Fitting a Minibinder to a Bet v I/Major Latex Protein

How does a small protein grip a helix whose exposed face mixes hydrocarbon with charged and polar groups? Covering hydrocarbon is generally favorable, but a polar group that loses its water needs a new partner. This is the problem posed by our target, a Bet v I/Major latex protein domain-containing protein from Lamiales.

The target sequence: MGITKLSQEIKVQISPKRFFKAMVTESETNLPKVIPKAIKSVEILHGDGGSGTIRKTTFADGSAATYKIHALETENYECKFSMIEGSTLGDKLESIHFDQKIVDTKDGGCIVKLETEYHTKGDIQLSDDEIKVAKEQNIGYYSLAEETLLANPSICA

The starting minibinder, 68 residues long: GRRFSPRQRALIRQFANFFGLDFEEFLRAVRRAMDDDDDDDDDDDDSRRLYSKVVPLMVRVLREMPER

In silico complex, binder last:
Amino acid sequence: MGITKLSQEIKVQISPKRFFKAMVTESETNLPKVIPKAIKSVEILHGDGGSGTIRKTTFADGSAATYKIHALETENYECKFSMIEGSTLGDKLESIHFDQKIVDTKDGGCIVKLETEYHTKGDIQLSDDEIKVAKEQNIGYYSLAEETLLANPSICA
Amino acid sequence: GRRFSPRQRALIRQFANFFGLDFEEFLRAVRRAMDDDDDDDDDDDDSRRLYSKVVPLMVRVLREMPER
Repeated sequence: MGITKLSQEIKVQISPKRFFKAMVTESETNLPKVIPKAIKSVEILHGDGGSGTIRKTTFADGSAATYKIHALETENYECKFSMIEGSTLGDKLESIHFDQKIVDTKDGGCIVKLETEYHTKGDIQLSDDEIKVAKEQNIGYYSLAEETLLANPSICA
Repeated sequence: GRRFSPRQRALIRQFANFFGLDFEEFLRAVRRAMDDDDDDDDDDDDSRRLYSKVVPLMVRVLREMPER
């Protein structure tokens, strides 16, 4: 069993309440608006958006990923979730687990504190370069959302 | 143009898959960004502006790879 753990802090110039609303609590409505070039749709397959929810994201190229929500702590801006299916997993990954906490920086912005676990199949290990790609992927995801929200103040206002 | 090794191509594919991007289009965008003598990207549209945000991130990874 292979588990690679990453810890990242990503600065975002969007308030914590607004960013959490966009990315988490109303994501099935908002993610296609917030990252429109990459996300075509988000569907709730099971659940109400909280713990136990199964969510499917369909990307612009028609591929998809399936996520499971394990915990949602709205008052703390924290969500624990996993990608359990999707092309992102490739041949090496069984799943990716996220602990995402959004922290107020008190200047109108927030920091995303992201703890990520990459669970590999069997004895497979990720290379350092693959880990670097994974870190940049996470940065890109939040950066794309930030760009849209800055340009469109009414989204998730 | 610039050729990427099989390992570089695999990493570019890994990155593109995360965002649901067409691999060949993304590969070409990364190739242009690695070539410093480009004049600009005049042929972009709304779908191409996603590349302007994420292509530099992929370029950073590629530039930090050991070439041994």

The site centers on a target helix carrying Val133, Gly140 and Leu144 among Asp129, Glu130, Glu136, Gln137 and Glu147, with Lys37 on a nearby target loop. The binder meets it mainly with its first and third helices. Every swap is made in the binder, and every mutant is compared with the baseline, the best design so far. All structures and effects on binding here are a model's predictions, plausible perhaps, but not measured.

Problem. What happens when we swap Lys53 to Arg in the third helix?

Solution. The mutant scores level with the baseline, and Lys53 stays. Lysine lies against target Leu144 and Glu147. Arginine keeps those contacts and adds a hydrogen bond to target Ser143 and salt bridges to target Glu146 and Glu147. These pairings may only repay the cost of displacing water.

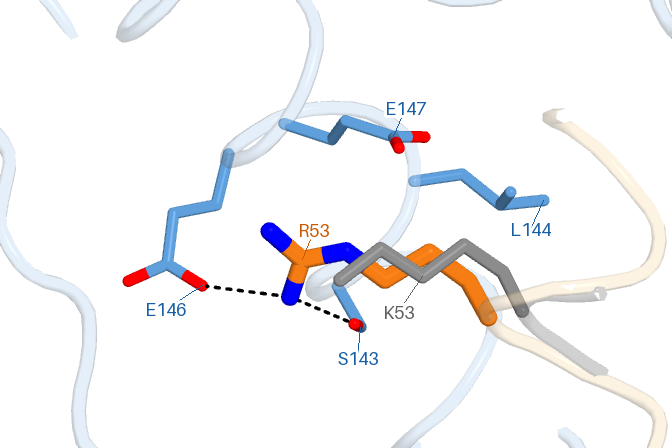
Lys53 to Arg, with the old side chain gray, the new one orange, and target Ser143, Leu144, Glu146 and Glu147 blue. Dashes in these pictures mark polar contacts in a single prediction; the discussion ignores those that don't recur across predictions.

Problem. Does an isomer make a difference, as in Leu11 to Ile in the first helix?

Solution. Predicted affinity is lower, so Leu11 stays. Both side chains touch target Asp129, Glu130 and Val133, but binder Gln14 loses its contact with target Glu130, including a hydrogen bond to that backbone. Branching closer to the main chain may disturb how the helices meet.

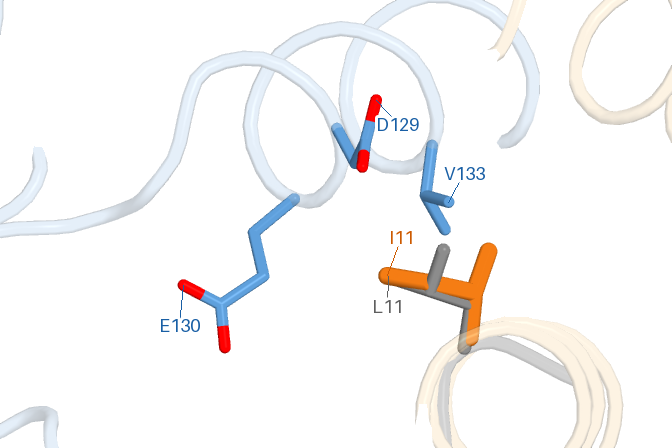
Leu11 to Ile, beside target Asp129, Glu130 and Val133.

Problem. What do you expect from Met58 to Leu in the third helix?

Solution. It is a predicted gain, and Leu58 enters the baseline. Either residue only grazes target Val133. Binder Gln14 trades a backbone hydrogen bond with target Gln137 for a side-chain one, while binder Val61 leaves target Glu136. Leucine may settle the binder's own packing, but its direct contacts do not explain the gain.

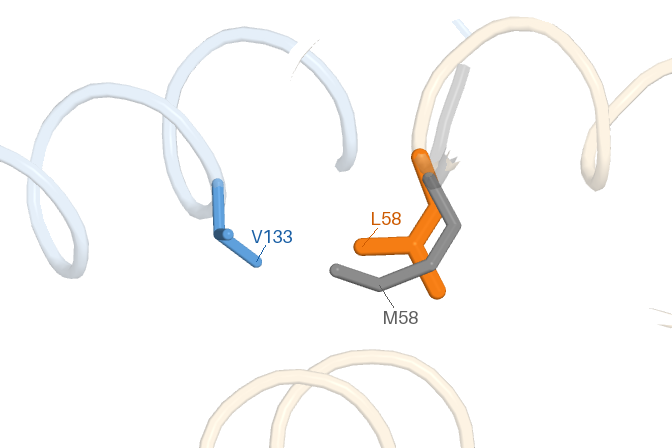
Met58 to Leu, shown with target Val133.

Problem. Suppose we combine Phe15 to Asn in the first helix with Leu50 to Met and Val61 to Asp in the third. What follows?

Solution. The mutant scores far below the baseline and is dropped. In the baseline, Phe15 covers target Val133, Glu136 and Gln137, Leu50 meets target Lys37 and Leu144, and Val61 meets target Lys132 and Val133. The mutant cannot be placed reliably, so its contacts are unknown. Making two nonpolar contact residues polar is a plausible cause, though no single swap can be blamed.

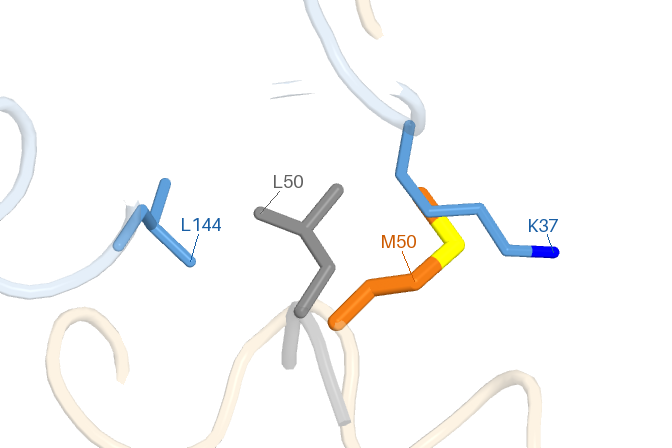
Leu50 to Met near target Lys37 and Leu144, with the mutant laid onto the earlier design's pose.

Problem. How does the first helix respond to Leu11 to Gln?

Solution. The predicted loss is large, and leucine remains. Glutamine still reaches target Asp129 and Val133 but gives up target Glu130, and the bond from binder Gln14 to target Gln137 reverts to the backbone form. A polar amide is probably a poor cover for the target's valine.

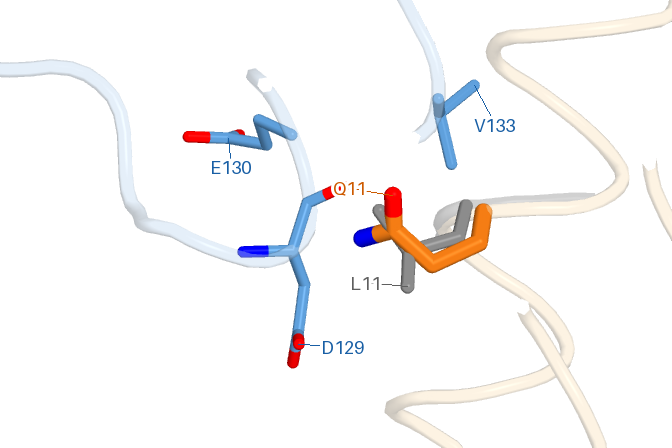
Leu11 to Gln, with target Asp129, Glu130 and Val133.

Problem. One turn along that helix, what does Gln14 to Pro do?

Solution. It is far inferior by the score and is discarded. Glutamine rests on target Val133 and hydrogen bonds to target Gln137 and the backbone of target Glu130. Proline manages only a backbone hydrogen bond to target Gln137. Lacking an amide hydrogen, it may also distort the binder's helix.

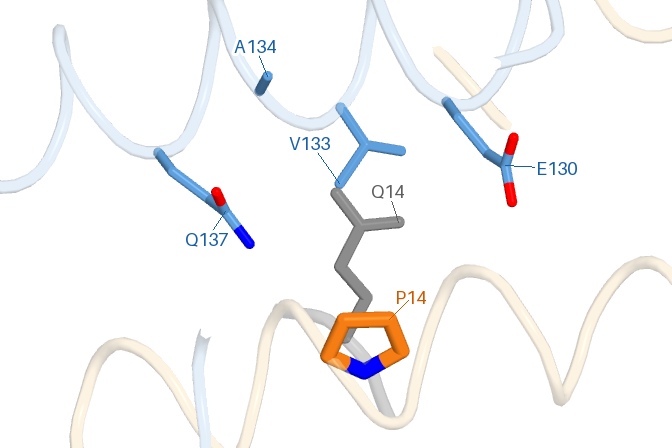
Gln14 to Pro, facing target Glu130, Val133, Ala134 and Gln137.

Problem. What comes of removing a charge with Glu64 to Ser, at the end of the third helix?

Solution. The swap is predicted to be harmless but no help, so Glu64 stays. Both residues merely brush target Lys132, suggesting that little depends on this position.

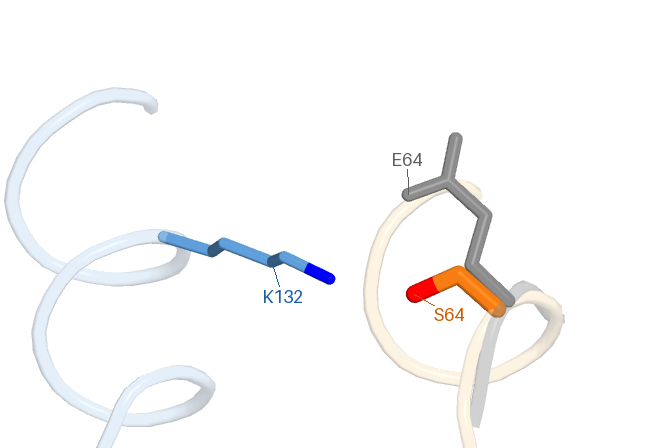
Glu64 to Ser, shown with target Lys132.

Problem. What does one extra carbon do in Val54 to Leu, midway along the third helix?

Solution. Predicted affinity is higher, and Leu54 is carried forward. Valine touches only target Leu144, whereas leucine also reaches target Gly140. Glycine has no side chain and leaves a hollow on a helix, which leucine plausibly fills. Leucine also suits helices better than valine. The gain comes even though binder Phe18 loses touch with target Tyr141.

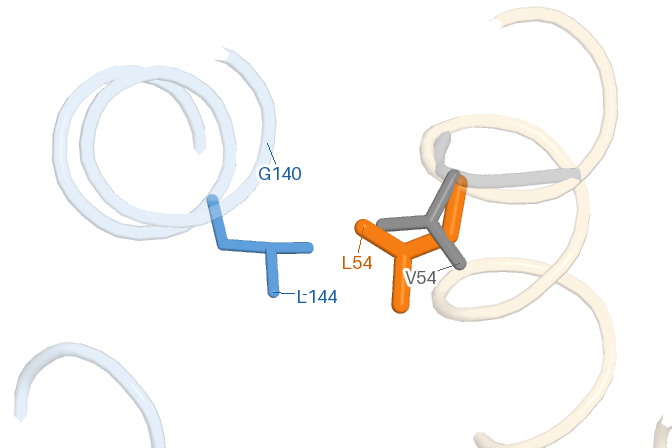
Val54 to Leu, opposite target Gly140 and Leu144.

Problem. One turn earlier, how does Leu50 to Ile fare?

Solution. It scores about the same, and Leu50 remains. Both isomers lie against target Lys37 and Leu144. This position seems less particular about branching than binder position 11.

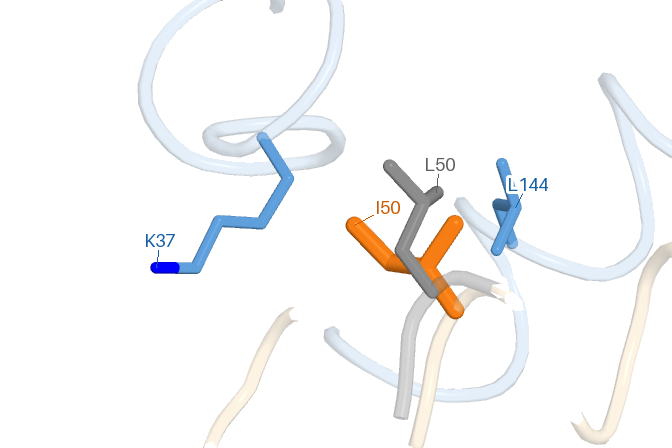
Leu50 to Ile, beside target Lys37 and Leu144.

Problem. What about a longer, unbranched side chain, with Leu54 to Met?

Solution. The mutant scores below the baseline, which keeps Leu54. Methionine contacts target Gly140 and Leu144 just as leucine does, but binder Leu57 loses target Ile139. Taken with valine, this suggests an optimum of size and shape: enough reach to cover the glycine without unsettling a neighbor.

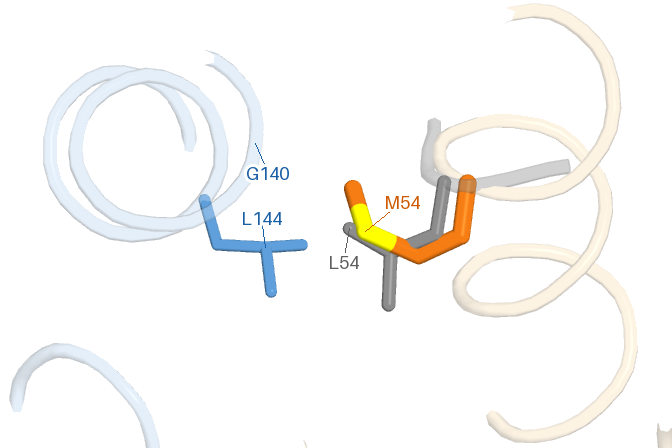
Leu54 to Met, with target Gly140 and Leu144.

Problem. Does Asp42 to Val, in the binder's acidic loop, change anything?

Solution. Predicted affinity is essentially unchanged, and the swap is not adopted. Neither residue keeps up a contact with the target, which probably explains why so sharp a chemical change matters so little.

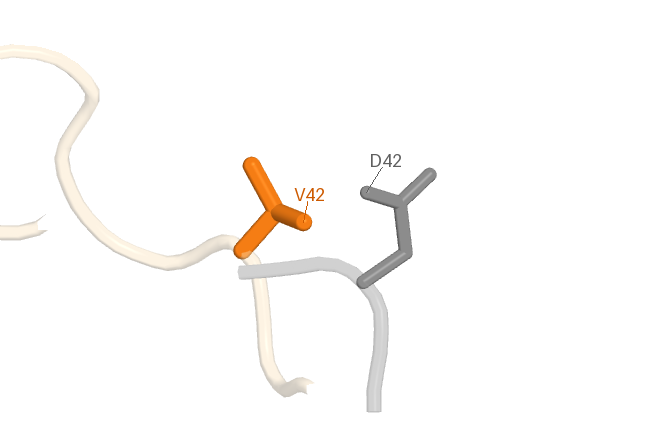
Asp42 to Val, with no target residue near enough to draw.

Problem. What if we lengthen an acid early in the third helix, Asp46 to Glu?

Solution. The two designs score about evenly, so Asp46 stays. Aspartate touches target Lys37 and forms a salt bridge with it, while glutamate finds no lasting partner. That bridge apparently contributes little.

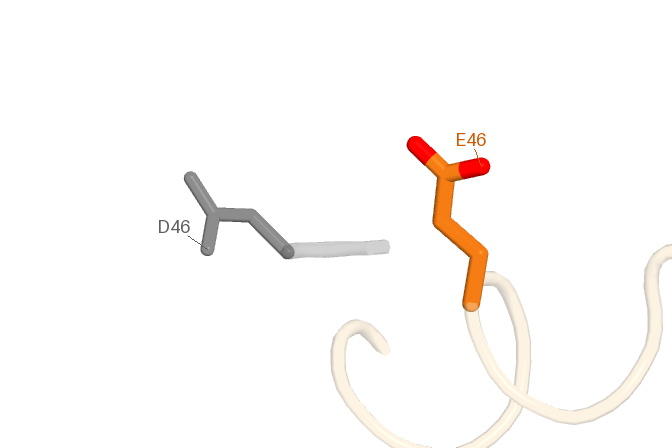
Asp46 to Glu, with the old binder laid onto the new pose and no target residue close enough to draw.

Problem. How do Asn17 to Glu in the first helix, Leu21 to Val in the following loop and Leu57 to Glu in the third helix fare together?

Solution. They bring a large predicted loss, and none is kept. Before and after, binder residue 17 only skims target Ser87 and Thr88, as residue 21 skims target Asp61. Leu57, however, lies on target Glu136 and Ile139, and its replacement loses the isoleucine and sets one negative charge beside another. Binder Gln14 also reverts to a backbone bond with target Gln137. Repulsion is a reasonable suspect, though this mutant does not isolate it.

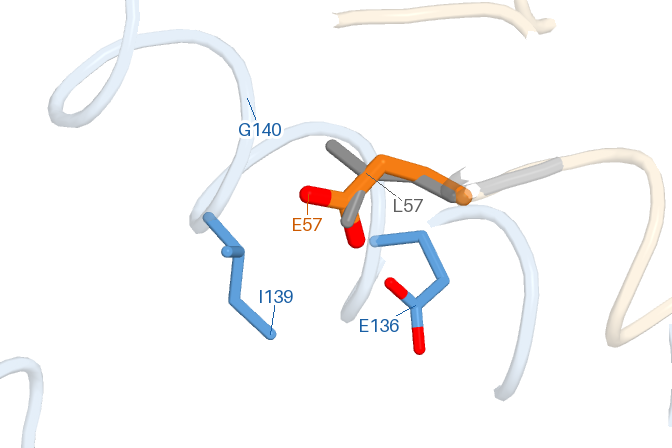
Leu57 to Glu, with target Glu136, Ile139 and Gly140.

Problem. What would you guess for Gly1 to Ser and Arg2 to Tyr at the amino terminus, plus Ser47 to Leu in the third helix?

Solution. The mutant is superior by the score, and all three swaps join the baseline. Binder positions 1 and 2 have no persistent target contact in either design, and position 47 only grazes target Lys37 in both. The new contacts arise elsewhere: binder Asp44 forms a salt bridge with target Lys37, and binder Arg49 settles against target Glu147. The effect may be indirect, and we cannot assign it to one swap.

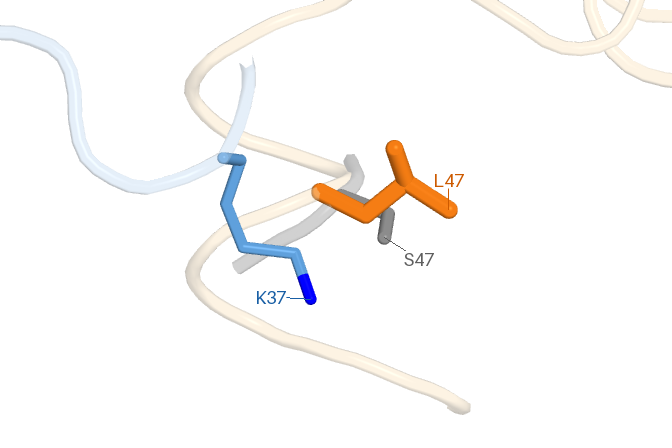
Ser47 to Leu, shown with target Lys37.

Problem. At the start of the third helix, what does Asp45 to Glu bring?

Solution. It is predicted to be neutral, and Asp45 stays. Neither acid holds on to the target. Binder Arg49 loses its contact with target Glu147, which suggests that this contact alone is worth little.

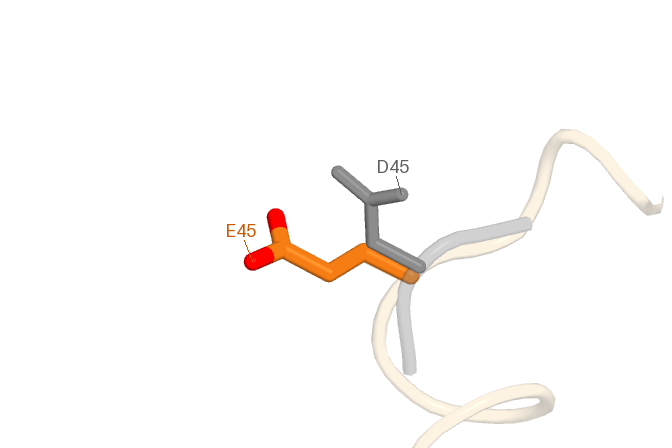
Asp45 to Glu, with no target residue within drawing range.

Problem. Take Arg7 to Lys and Leu11 to Gly in the first helix, with Leu57 to Met in the third. Which way does it go?

Solution. The combination is predicted to be harmful and is set aside. Lys7 preserves the salt bridge to target Asp129, and Met57 adds target Gly140 to leucine's contacts. Gly11, though, loses target Asp129 and Glu130 and hardly reaches target Val133. Binder Leu58 and Val61 also leave that valine, and binder Arg49 leaves target Glu147. Uncovering the valine may be the main cost, although the swaps cannot be separated.

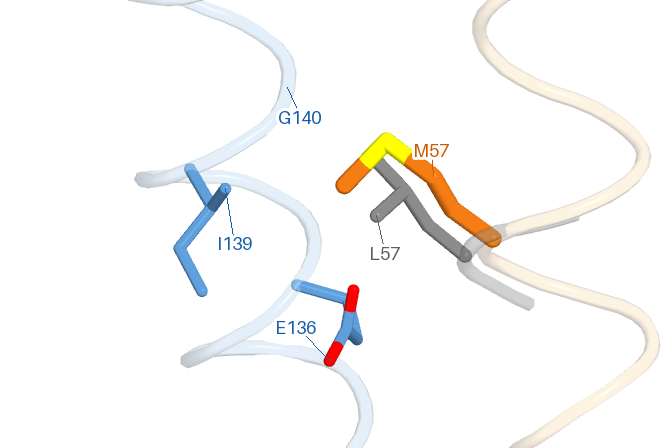
Leu57 to Met, beside target Glu136, Ile139 and Gly140.

Problem. What is the effect of Phe18 to Val, late in the first helix?

Solution. Predicted affinity is lower, so Phe18 remains. Both residues touch target Thr88 and Gln137. Yet binder Gly20 loses its backbone-to-backbone hydrogen bond with target Asp61, and binder Gln14 falls back on a backbone bond to target Gln137. The ring's bulk may hold these neighbors in position.

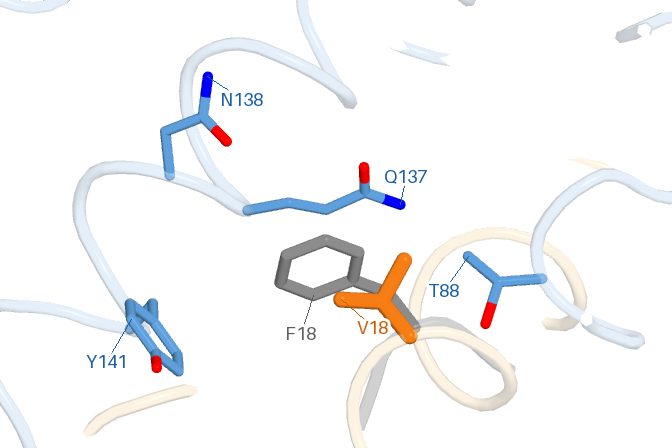
Phe18 to Val, among target Thr88, Gln137, Asn138 and Tyr141.

Problem. What if Arg7 to Lys comes with Gln14 to Leu in the first helix and Val61 to Gln in the third?

Solution. This mutant is inferior by the score, and the baseline stands. Lys7 again pairs with target Asp129. Leu14 touches target Glu130 and Val133 but hydrogen bonds only through the backbone, to target Gln137. Gln61 keeps target Lys132 and bonds to the backbone of target Asp129, but leaves target Val133. Binder Leu58, Arg60 and Met65 lose target Val133, Glu136 and Asp129, respectively. The new bond seemingly cannot offset these combined losses.

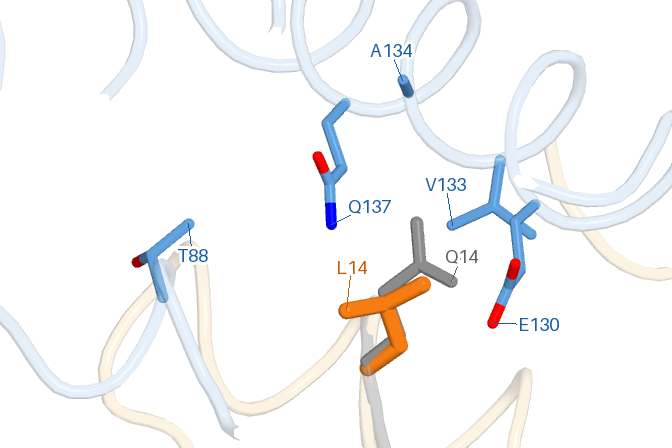
Gln14 to Leu, with target Thr88, Glu130, Val133, Ala134 and Gln137.

Problem. How does Asp41 to Glu in the acidic loop combine with Leu50 to Val and Leu58 to Phe in the third helix?

Solution. The result is a predicted loss, and the swaps are dropped. Neither acid at binder position 41 engages the target steadily. Val50 keeps target Leu144 but loses target Lys37. Leu58 by now rests on target Val133, which Phe58 scarcely reaches, and binder Gln14 reverts to its backbone bond with target Gln137. Valine may be too short, phenylalanine too bulky, or both.

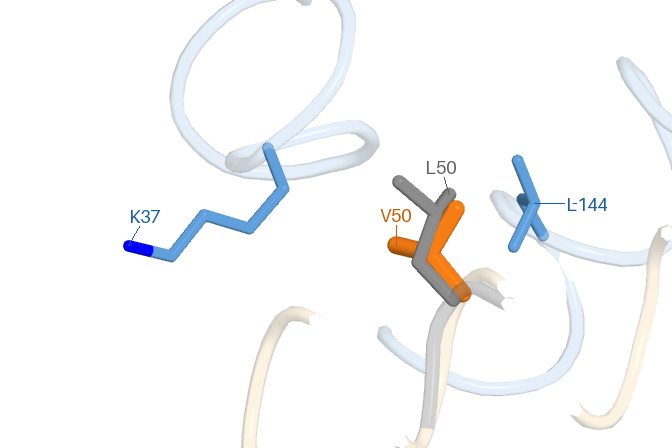
Leu50 to Val, near target Lys37 and Leu144.

The best design overall carries Gly1 to Ser, Arg2 to Tyr, Ser47 to Leu, Val54 to Leu and Met58 to Leu. It scores far above the start, and its interface is predicted with confidence.

Its sequence: SYRFSPRQRALIRQFANFFGLDFEEFLRAVRRAMDDDDDDDDDDDDLRRLYSKLVPLLVRVLREMPER

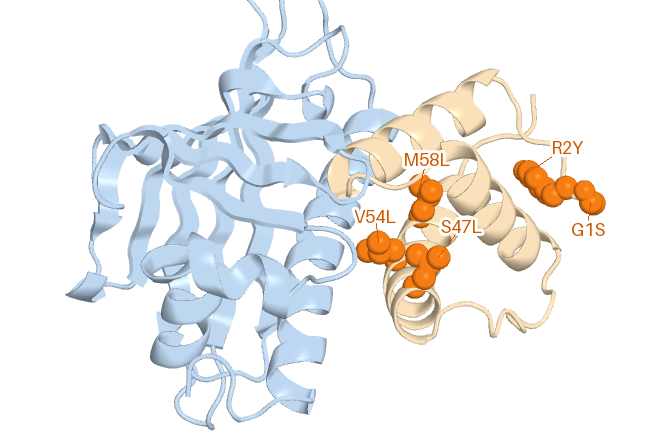
The whole final complex, with the target pale blue, the binder pale orange and the side chains that differ from the start as orange spheres.

What, then, does this target want? The predictions favor a fitted nonpolar cover for its helix. Binder Leu11, Phe15, Leu58 and Val61 surround target Val133, binder Phe19, Leu50 and Leu54 gather around target Leu144, and binder Leu57 lies on target Ile139. Single swaps support leucine at binder positions 11, 54 and 58 and phenylalanine at 18, while 50 accepts isoleucine too. The case for positions 15, 57 and 61 rests on combined swaps, as does that for Ser1, Tyr2 and Leu47, and the case for Phe19 rests on contacts alone.

Among polar contacts, the predictions favor keeping binder Gln14, whose side-chain bond to target Gln137 disappears in several lower-scoring mutants. Binder Arg7, Asp44, Arg60 and Glu64 pair with opposite charges on the target, but adding salt bridges at binder position 53 or removing one at 46 makes little predicted difference. The predictions argue against proline in the first helix, polar residues or glycine in the nonpolar cover, an acid facing target Glu136, and side chains that keep their own contacts at a neighbor's expense.